# Side-chain replacements in a nanobody against a ubiquitin-like domain

The site on this ubiquitin-like domain-containing protein from Eubacteriales posed a mixed chemical problem. An acidic strand offered backbone hydrogen bonds, while nonpolar side chains lay between that strand and a neighbouring helix. A binder had to pair with the polar edge and cover the oily surface beside it. All structures were predicted, and every outcome was computed from their interfaces rather than measured.

Target sequence: MKKIIITIVKKSRDESEEIRCDIEVPTEVRTDTLTKDIVQTLEGYCKKPMKADGGTGLYLCRREKALEPEKTFAENEVRNGDIILITEN

Starting nanobody: QVQLQESGGGLVQAGGSLRLSCAASGSNFRLNTFGWYRQAPGKQRELLASINSVGPTNYADSVKDRFTISRDNAKNTVYLQINSLKPEDTAVYYCNSEYRGRLALKASYWGQGTQVTVSS

In silico complex, binder last:
Amino acid sequence: MKKIIITIVKKSRDESEEIRCDIEVPTEVRTDTLTKDIVQTLEGYCKKPMKADGGTGLYLCRREKALEPEKTFAENEVRNGDIILITEN
Amino acid sequence: QVQLQESGGGLVQAGGSLRLSCAASGSNFRLNTFGWYRQAPGKQRELLASINSVGPTNYADSVKDRFTISRDNAKNTVYLQINSLKPEDTAVYYCNSEYRGRLALKASYWGQGTQVTVSS
Repeated sequence: MKKIIITIVKKSRDESEEIRCDIEVPTEVRTDTLTKDIVQTLEGYCKKPMKADGGTGLYLCRREKALEPEKTFAENEVRNGDIILITEN
Repeated sequence: QVQLQESGGGLVQAGGSLRLSCAASGSNFRLNTFGWYRQAPGKQRELLASINSVGPTNYADSVKDRFTISRDNAKNTVYLQINSLKPEDTAVYYCNSEYRGRLALKASYWGQGTQVTVSS
């Protein structure tokens, strides 16, 4: 399974707090599936309640573009070392 | 926010010892695997030792007789005891924490590093 390491960033709603860490992820899984598992992994790692819902998405900073949820990370052209923001509706 | 802060580095003569500390905050410390790495100028970062959440340790062959990793869950701190130091041990030493999620996801964070310099 091909994997890459990205930096994932989530800011709190009032932007007073930020969660930032590296995540090794498979590139061949759909983004909508990965988003749920990324959020669950951050919740387990950071001891902070988090929930992915229909308004939760991923934003690729290098390309200035939201990831398409039905595409894989590979199809969204995510590269090793990219910064991905978790966004909320 | 997850944070790792290394300390205990410095200048030491060959044959000496240091105890490096990695203070962790903002994470589920007891659930994490920790590793100590080092990187000398112009070289790739190398794994020296790791300690998983339930206690088992692993060591690089080059250091297993001289280095000991340990953790103190009450203090949220990981240690690396480094003995019989040689000039070739001169490097920046880094702490890393990891958490494994589903689908082979692995969250991780690196500390800023502490310099160890071993004089002859």

Numbering was sequential along each chain. In the starting model, the binder's CDR3 ran along target Asp22 to Glu24 and reached across to the helix, where CDR1 joined it around target Tyr45. This design was the first lead, and all replacements were made in the binder.

## Trial 1: Gly26 to Ile

Replacing glycine 26 with isoleucine was predicted to destabilize the complex greatly. Gly26, in CDR1, had only grazed target Tyr45 and Cys46, and the variant could not be placed reliably. A branched side chain may have crowded this spot or disfavored a backbone shape open to glycine.

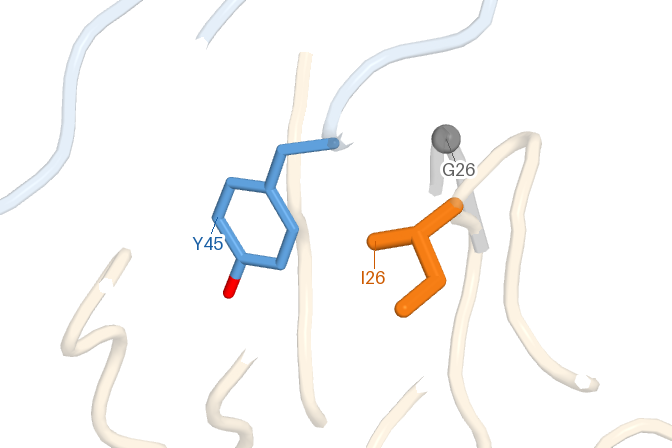
Gly26 to Ile near target Tyr45, overlaid on the earlier pose, with the old side chain gray, the new one orange and target residues blue. The close-ups each come from a single predicted structure, whose polar contacts are dashed; the description keeps to bonds found in a majority of the models.

## Trial 2: Gly26 to Lys, Tyr99 to Arg, Arg102 to Tyr

After changing glycine 26 to lysine, tyrosine 99 to arginine and arginine 102 to tyrosine, predicted binding deteriorated sharply. In CDR3, Tyr99 had rested on target Thr41, Gly44 and Tyr45, and Arg102 on Gln40. No dependable pose emerged, and the effects could not be separated.

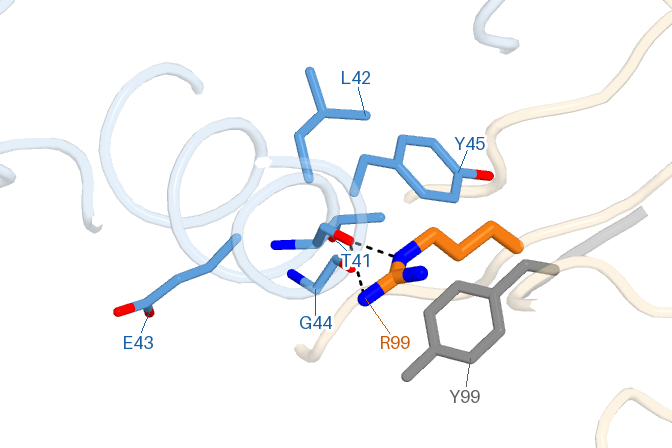
Tyr99 to Arg, with target Thr41 to Tyr45.

## Trial 3: Ser27 to Ala, Ala107 to Ser

For serine 27 to alanine with alanine 107 to serine, the predicted outcome was a large loss of affinity. Both original residues had contacted target Tyr45, and the variant's placement was uncertain. A hydroxyl at 107 may have suited its nonpolar surroundings poorly, although the CDR1 change could also have been responsible.

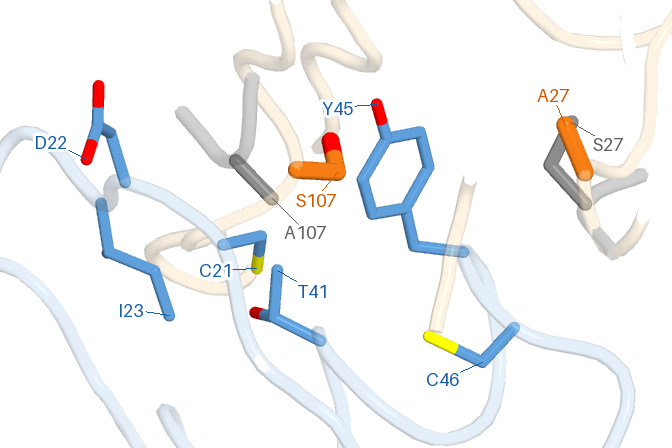
Ala107 to Ser and Ser27 to Ala, overlaid on the earlier pose, with target residues including Cys21, Ile23 and Tyr45.

## Trial 4: Ala104 to Gly

The alanine 104 to glycine variant was predicted to perform better than the current lead, and took its place. Either residue only brushed target Lys3 and Glu24, so direct contacts did not explain the gain. Glycine may have eased the CDR3 turn. Elsewhere, binder Gly26 gained a backbone hydrogen bond with target Lys47.

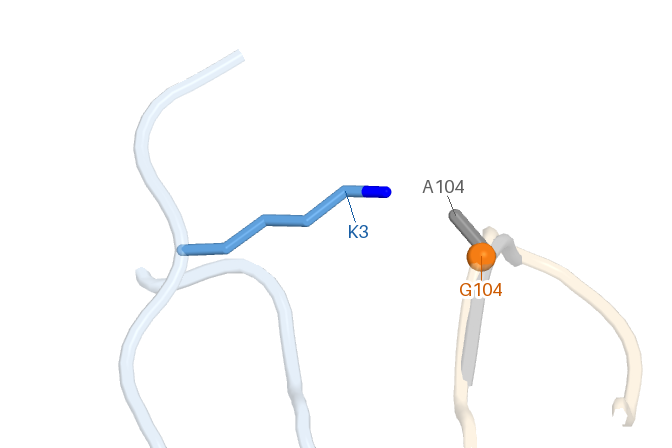
Ala104 to Gly, with target Lys3.

## Trial 5: Gly26 to Ser, Leu105 to Gly

The predicted consequence of glycine 26 to serine with leucine 105 to glycine was greatly weakened binding. Gly26 had bonded to the backbone of target Lys47, while Leu105 had lain among target Ile23, Val25, Leu34, Asp37, Ile38 and Thr41. The variant lacked a credible pose. Emptying that largely hydrophobic pocket was a plausible cause, as was the loss of Gly26.

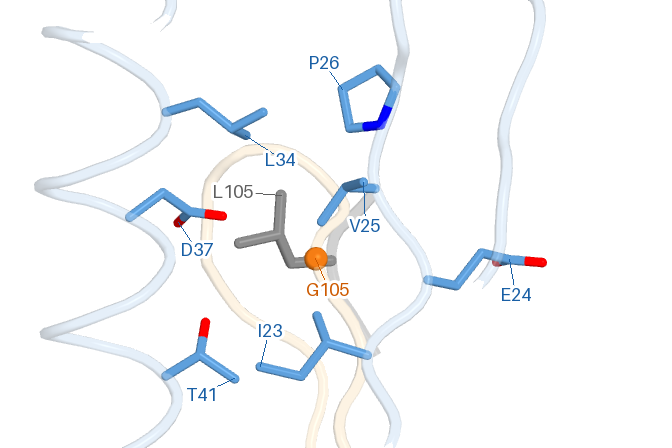
Leu105 to Gly, with target residues including Ile23, Val25 and Leu34.

## Trial 6: Gly104 to Asp, Leu105 to Ile, Ser108 to Lys

Together, glycine 104 to aspartate, leucine 105 to isoleucine and serine 108 to lysine destabilized the modelled complex. Asp104 formed a salt bridge with target Lys3, and Lys108 formed one with Glu24 while keeping the backbone bond to Asp22. However, Ile105 no longer reached target Ile23, binder Gln1 lost its hold on Ile19 and Arg20, and binder Tyr109 lost its hydrogen bond to Tyr45. The new charge pairs, probably exposed to water, apparently did not compensate.

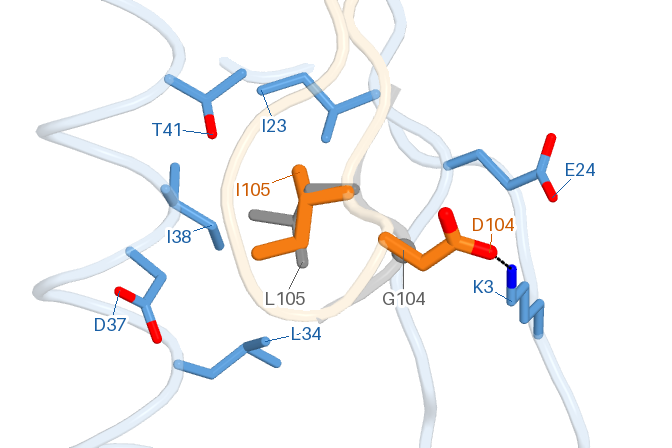
Leu105 to Ile and Gly104 to Asp, with target residues including Lys3, Ile23 and Ile38.

## Trial 7: Asn32 to Thr, Ser108 to Thr

Predicted binding improved after asparagine 32 to threonine and serine 108 to threonine, and this variant became the current lead. Thr32, in CDR1, touched target Tyr45 more lightly than asparagine had, and Thr108 kept the backbone bond to Asp22. Binder Lys106 gained a salt bridge with target Glu24, and binder Asn28 settled against Lys47, while CDR1 lost bonds to the Cys46 and Lys47 backbone. Threonine's preference for strands may have helped at 108, but neither replacement was tested alone.

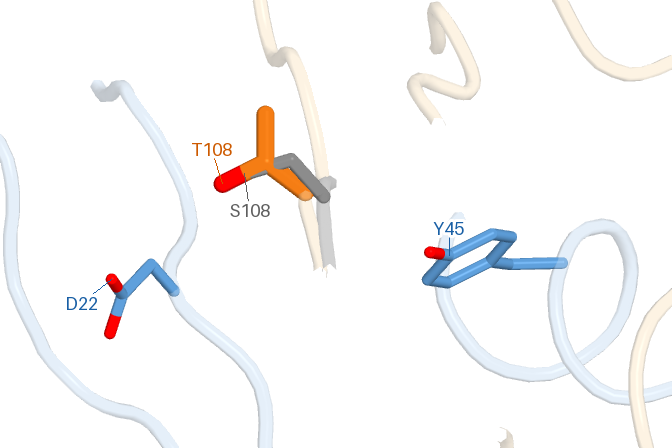
Ser108 to Thr, with target Asp22 and Tyr45.

## Trial 8: Gly26 to Gln, Arg102 to Tyr

For glycine 26 to glutamine with arginine 102 to tyrosine, a large loss of affinity was predicted. Gly26 had skimmed target Tyr45 and Cys46, and Arg102 had skimmed Asp37, Gln40 and Thr41. No reliable pose was found. The result matched the earlier Gly26 variants and left the effect of Tyr102 unresolved.

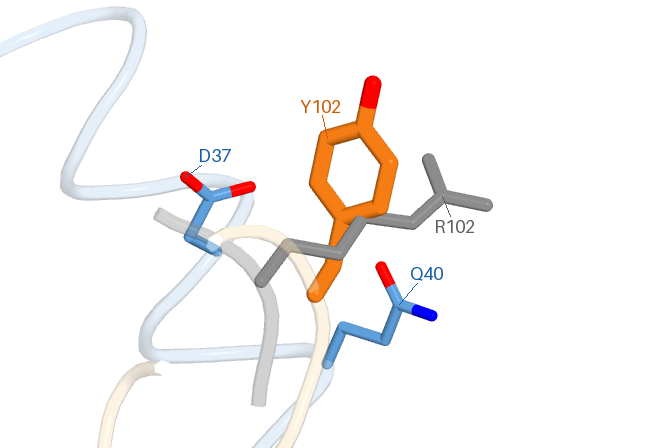
Arg102 to Tyr, with target Asp37 and Gln40.

## Trial 9: Ala107 to Leu

The alanine 107 to leucine variant performed far better in prediction than the current lead, and succeeded it. Alanine had contacted only target Tyr45, whereas leucine also reached Cys21, Ile23, Thr41 and Leu42. It probably filled a hydrophobic space between strand and helix that a methyl group had left open. Binder Val2 also gained contact with target Ile19, and the improvement came despite loss of the salt bridge between binder Lys106 and target Glu24.

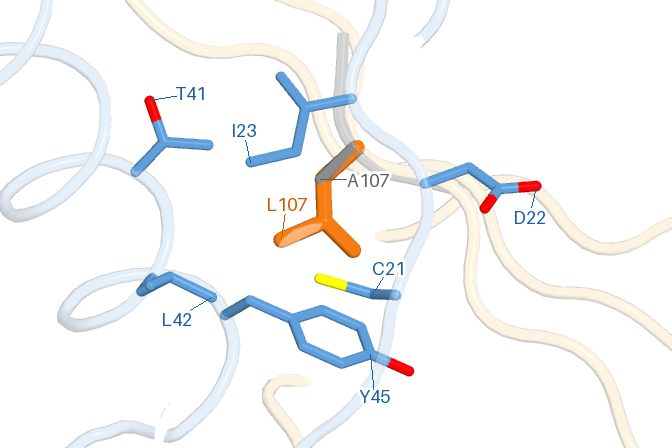
Ala107 to Leu, with target residues including Cys21, Ile23, Leu42 and Tyr45.

## Trial 10: Asn28 to Phe

Changing asparagine 28 to phenylalanine greatly weakened predicted binding. Asn28 had hydrogen bonded to the backbone of target Gly44 and Tyr45 and lain against Tyr45 and Lys47. The variant had no trustworthy pose. A small amide likely suited the exposed backbone at the helix end, where a bulky ring could not supply the side-chain hydrogen bond.

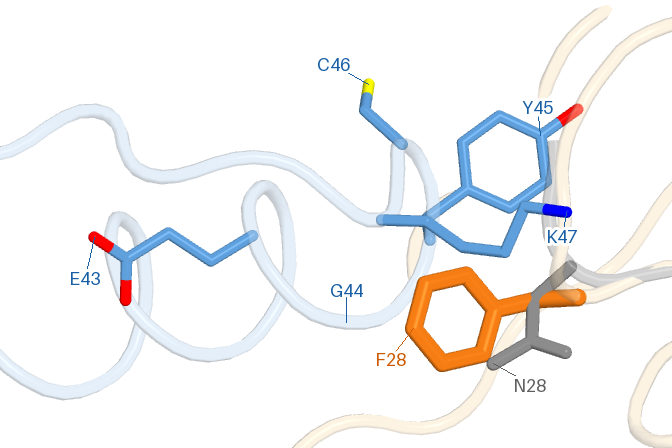
Asn28 to Phe, overlaid on the earlier pose, with target Glu43 to Lys47.

## Trial 11: Val54 to Arg, Leu105 to Ile, Lys106 to Arg

Valine 54 to arginine, leucine 105 to isoleucine and lysine 106 to arginine left the predicted stability of the complex about unchanged, and were not kept. Position 54, in CDR2, made no lasting contact before or after. Ile105 traded target Ile23 and Val25 for Leu34 and Thr41, while Arg106 added packing and a salt bridge to the backbone bond with Glu24. The changes were either individually neutral or offset one another.

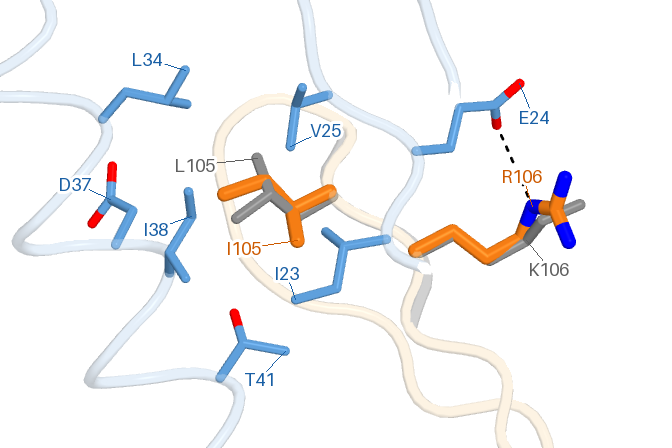
Leu105 to Ile and Lys106 to Arg, with target residues including Glu24, Leu34 and Ile38.

## Trial 12: Gly26 to Leu

After glycine 26 to leucine, computed binding deteriorated markedly. The faint contact with target Tyr45 and Cys46 gave way to an uncertain placement of the binder. Since both leucine and isoleucine had this effect alone, glycine's value probably lay in its size or backbone freedom.

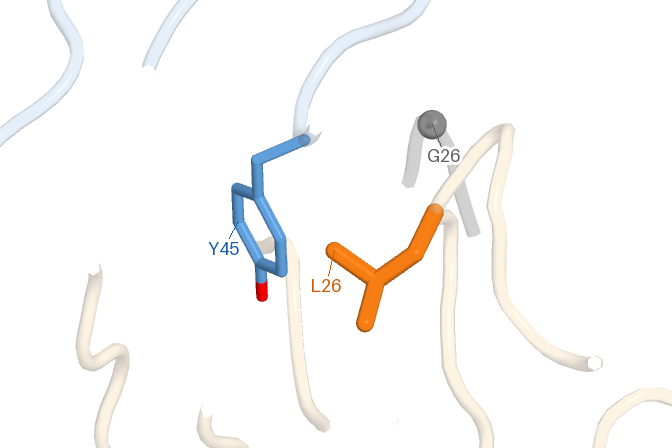
Gly26 to Leu, overlaid on the earlier pose, with target Tyr45.

## Trial 13: Tyr99 to Val

The predicted outcome of tyrosine 99 to valine was a large loss of affinity. Tyrosine had covered target Thr41, Gly44 and Tyr45, but valine reached only Tyr45. A broad ring presumably suited the flat patch that Gly44 left on the helix. Contacts shifted elsewhere too, and new hydrogen bonds from the backbone of binder Arg102 and Leu103 to target Asp37 did not offset the loss.

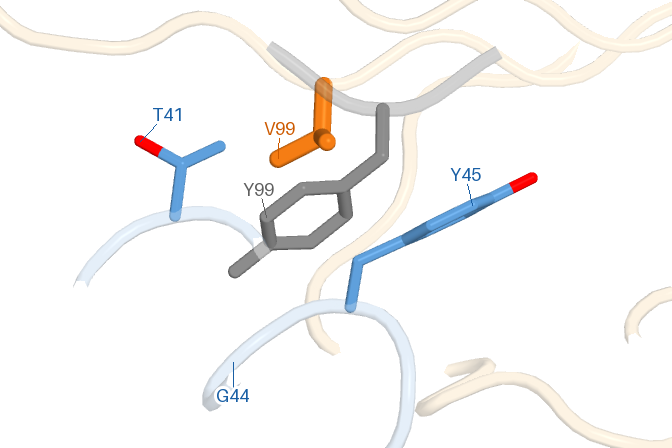
Tyr99 to Val, with target Thr41, Gly44 and Tyr45.

## Trial 14: Asn28 to Ile, Gly104 to Tyr

The variant combining asparagine 28 to isoleucine and glycine 104 to tyrosine was predicted to perform far worse than the current lead. It could not be positioned with confidence. Isoleucine lacked the amide that had bonded to target Gly44, and tyrosine added bulk where glycine had scarcely met target Lys3 and Glu24. Either could have been responsible.

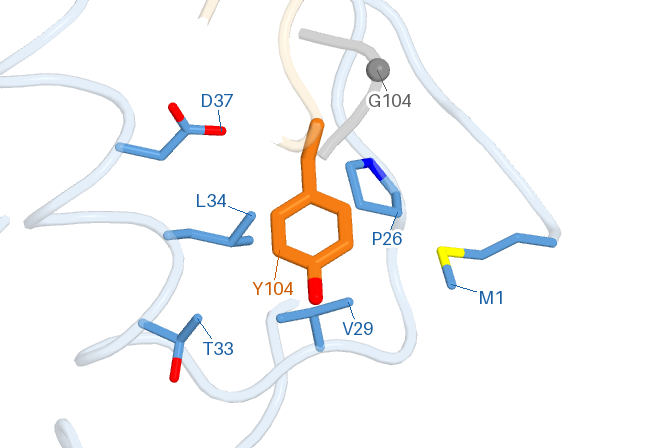
Gly104 to Tyr, with target residues including Met1, Pro26 and Leu34.

## Trial 15: Leu31 to Lys, Phe34 to Leu, Lys106 to Arg

Leucine 31 to lysine, phenylalanine 34 to leucine and lysine 106 to arginine strengthened predicted binding, and all were carried forward. Neither CDR1 position had steady target contact before or after. Arg106 kept the backbone bond with target Glu24 and added packing and a salt bridge. It had done the same in trial 11 without a net gain, so indirect effects of the CDR1 changes may have contributed.

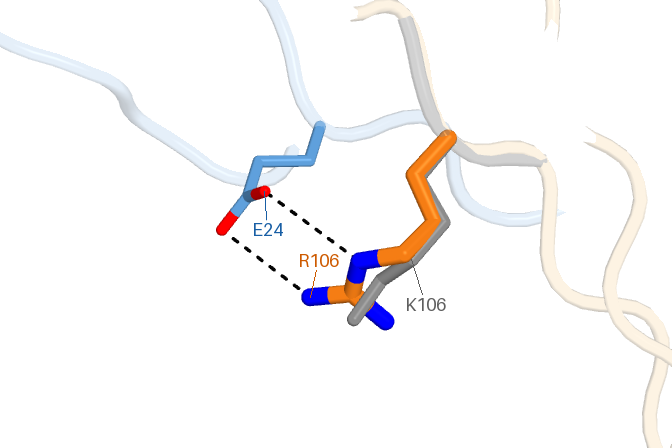
Lys106 to Arg, with target Glu24.

## Trial 16: Ser27 to Arg, Tyr109 to Gly

Serine 27 to arginine with tyrosine 109 to glycine strongly destabilized the predicted complex. Arg27 kept the contact with target Tyr45 and added a hydrogen bond, but Gly109 left almost nothing where a ring had rested on that residue. Binder Val2 also lost contact with target Ile19. The missing aromatic packing was a plausible cause, though it was not isolated.

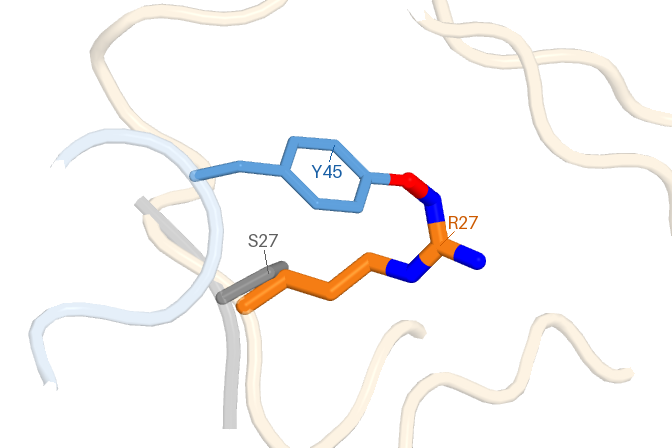
Ser27 to Arg, with target Tyr45.

## Trial 17: Arg106 to Lys, Thr108 to Ser

After arginine 106 to lysine and threonine 108 to serine, predicted binding remained comparable, and the current lead was retained. Lys106 still lay against target Glu24 but lost the salt bridge. The backbone bonds to target Glu24 and Asp22 both persisted, suggesting that strand pairing mattered more than the choice between these similar side chains.

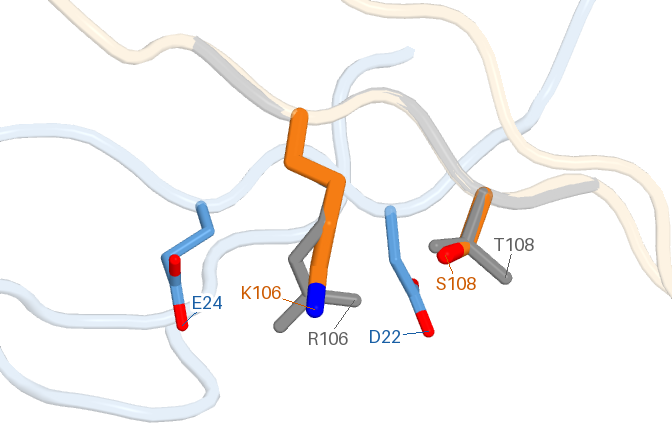
Arg106 to Lys and Thr108 to Ser, with target Asp22 and Glu24.

## The resulting design

The best design came from trial 15 and carried Lys31, Thr32, Leu34, Gly104, Arg106, Leu107 and Thr108 as its replacements. It was predicted to bind far better than the starting nanobody, with a confidently modelled interface.

Its sequence: QVQLQESGGGLVQAGGSLRLSCAASGSNFRKTTLGWYRQAPGKQRELLASINSVGPTNYADSVKDRFTISRDNAKNTVYLQINSLKPEDTAVYYCNSEYRGRLGLRLTYWGQGTQVTVSS

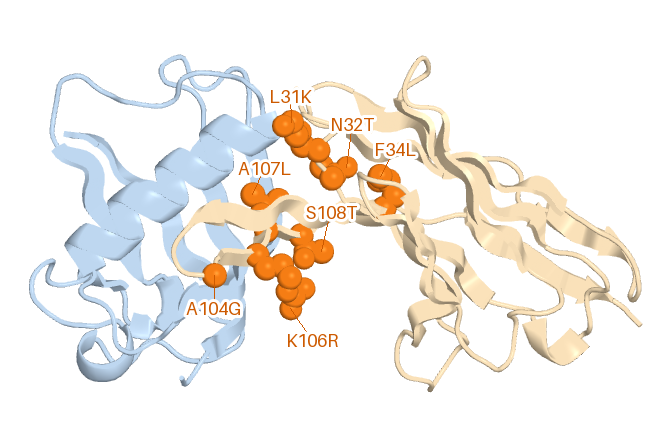
The whole final complex, with the target pale blue, the binder pale orange and side chains differing from the start shown as orange spheres.

## What the predictions favored at this site

The predictions favored aliphatic side chains between the target's strand and helix. Binder Leu107, the largest single gain, met target Cys21, Ile23, Thr41, Leu42 and Tyr45. Binder Leu105 met Ile23, Val25 and Ile38, and isoleucine appeared tolerable there in one combination. Along the strand, binder positions 106 and 108 paired with the backbone of target Glu24 and Asp22, with arginine or lysine at 106 and threonine or serine at 108.

Target Tyr45 was the other focus, surrounded by binder Val2, Ser27, Asn28, Thr32, Ser97, Tyr99, Leu107 and Tyr109. The models favored an aromatic ring at binder position 99, and probably at 109, a small hydrogen-bonding amide at 28, and glycine at 26 and 104.

They disfavored any tested side chain at 26, hydrophobic replacements for Asn28, and shrinking the residues that covered the helix or filled the pocket beside it. Added salt bridges and hydrogen bonds did not rescue variants that gave up such packing.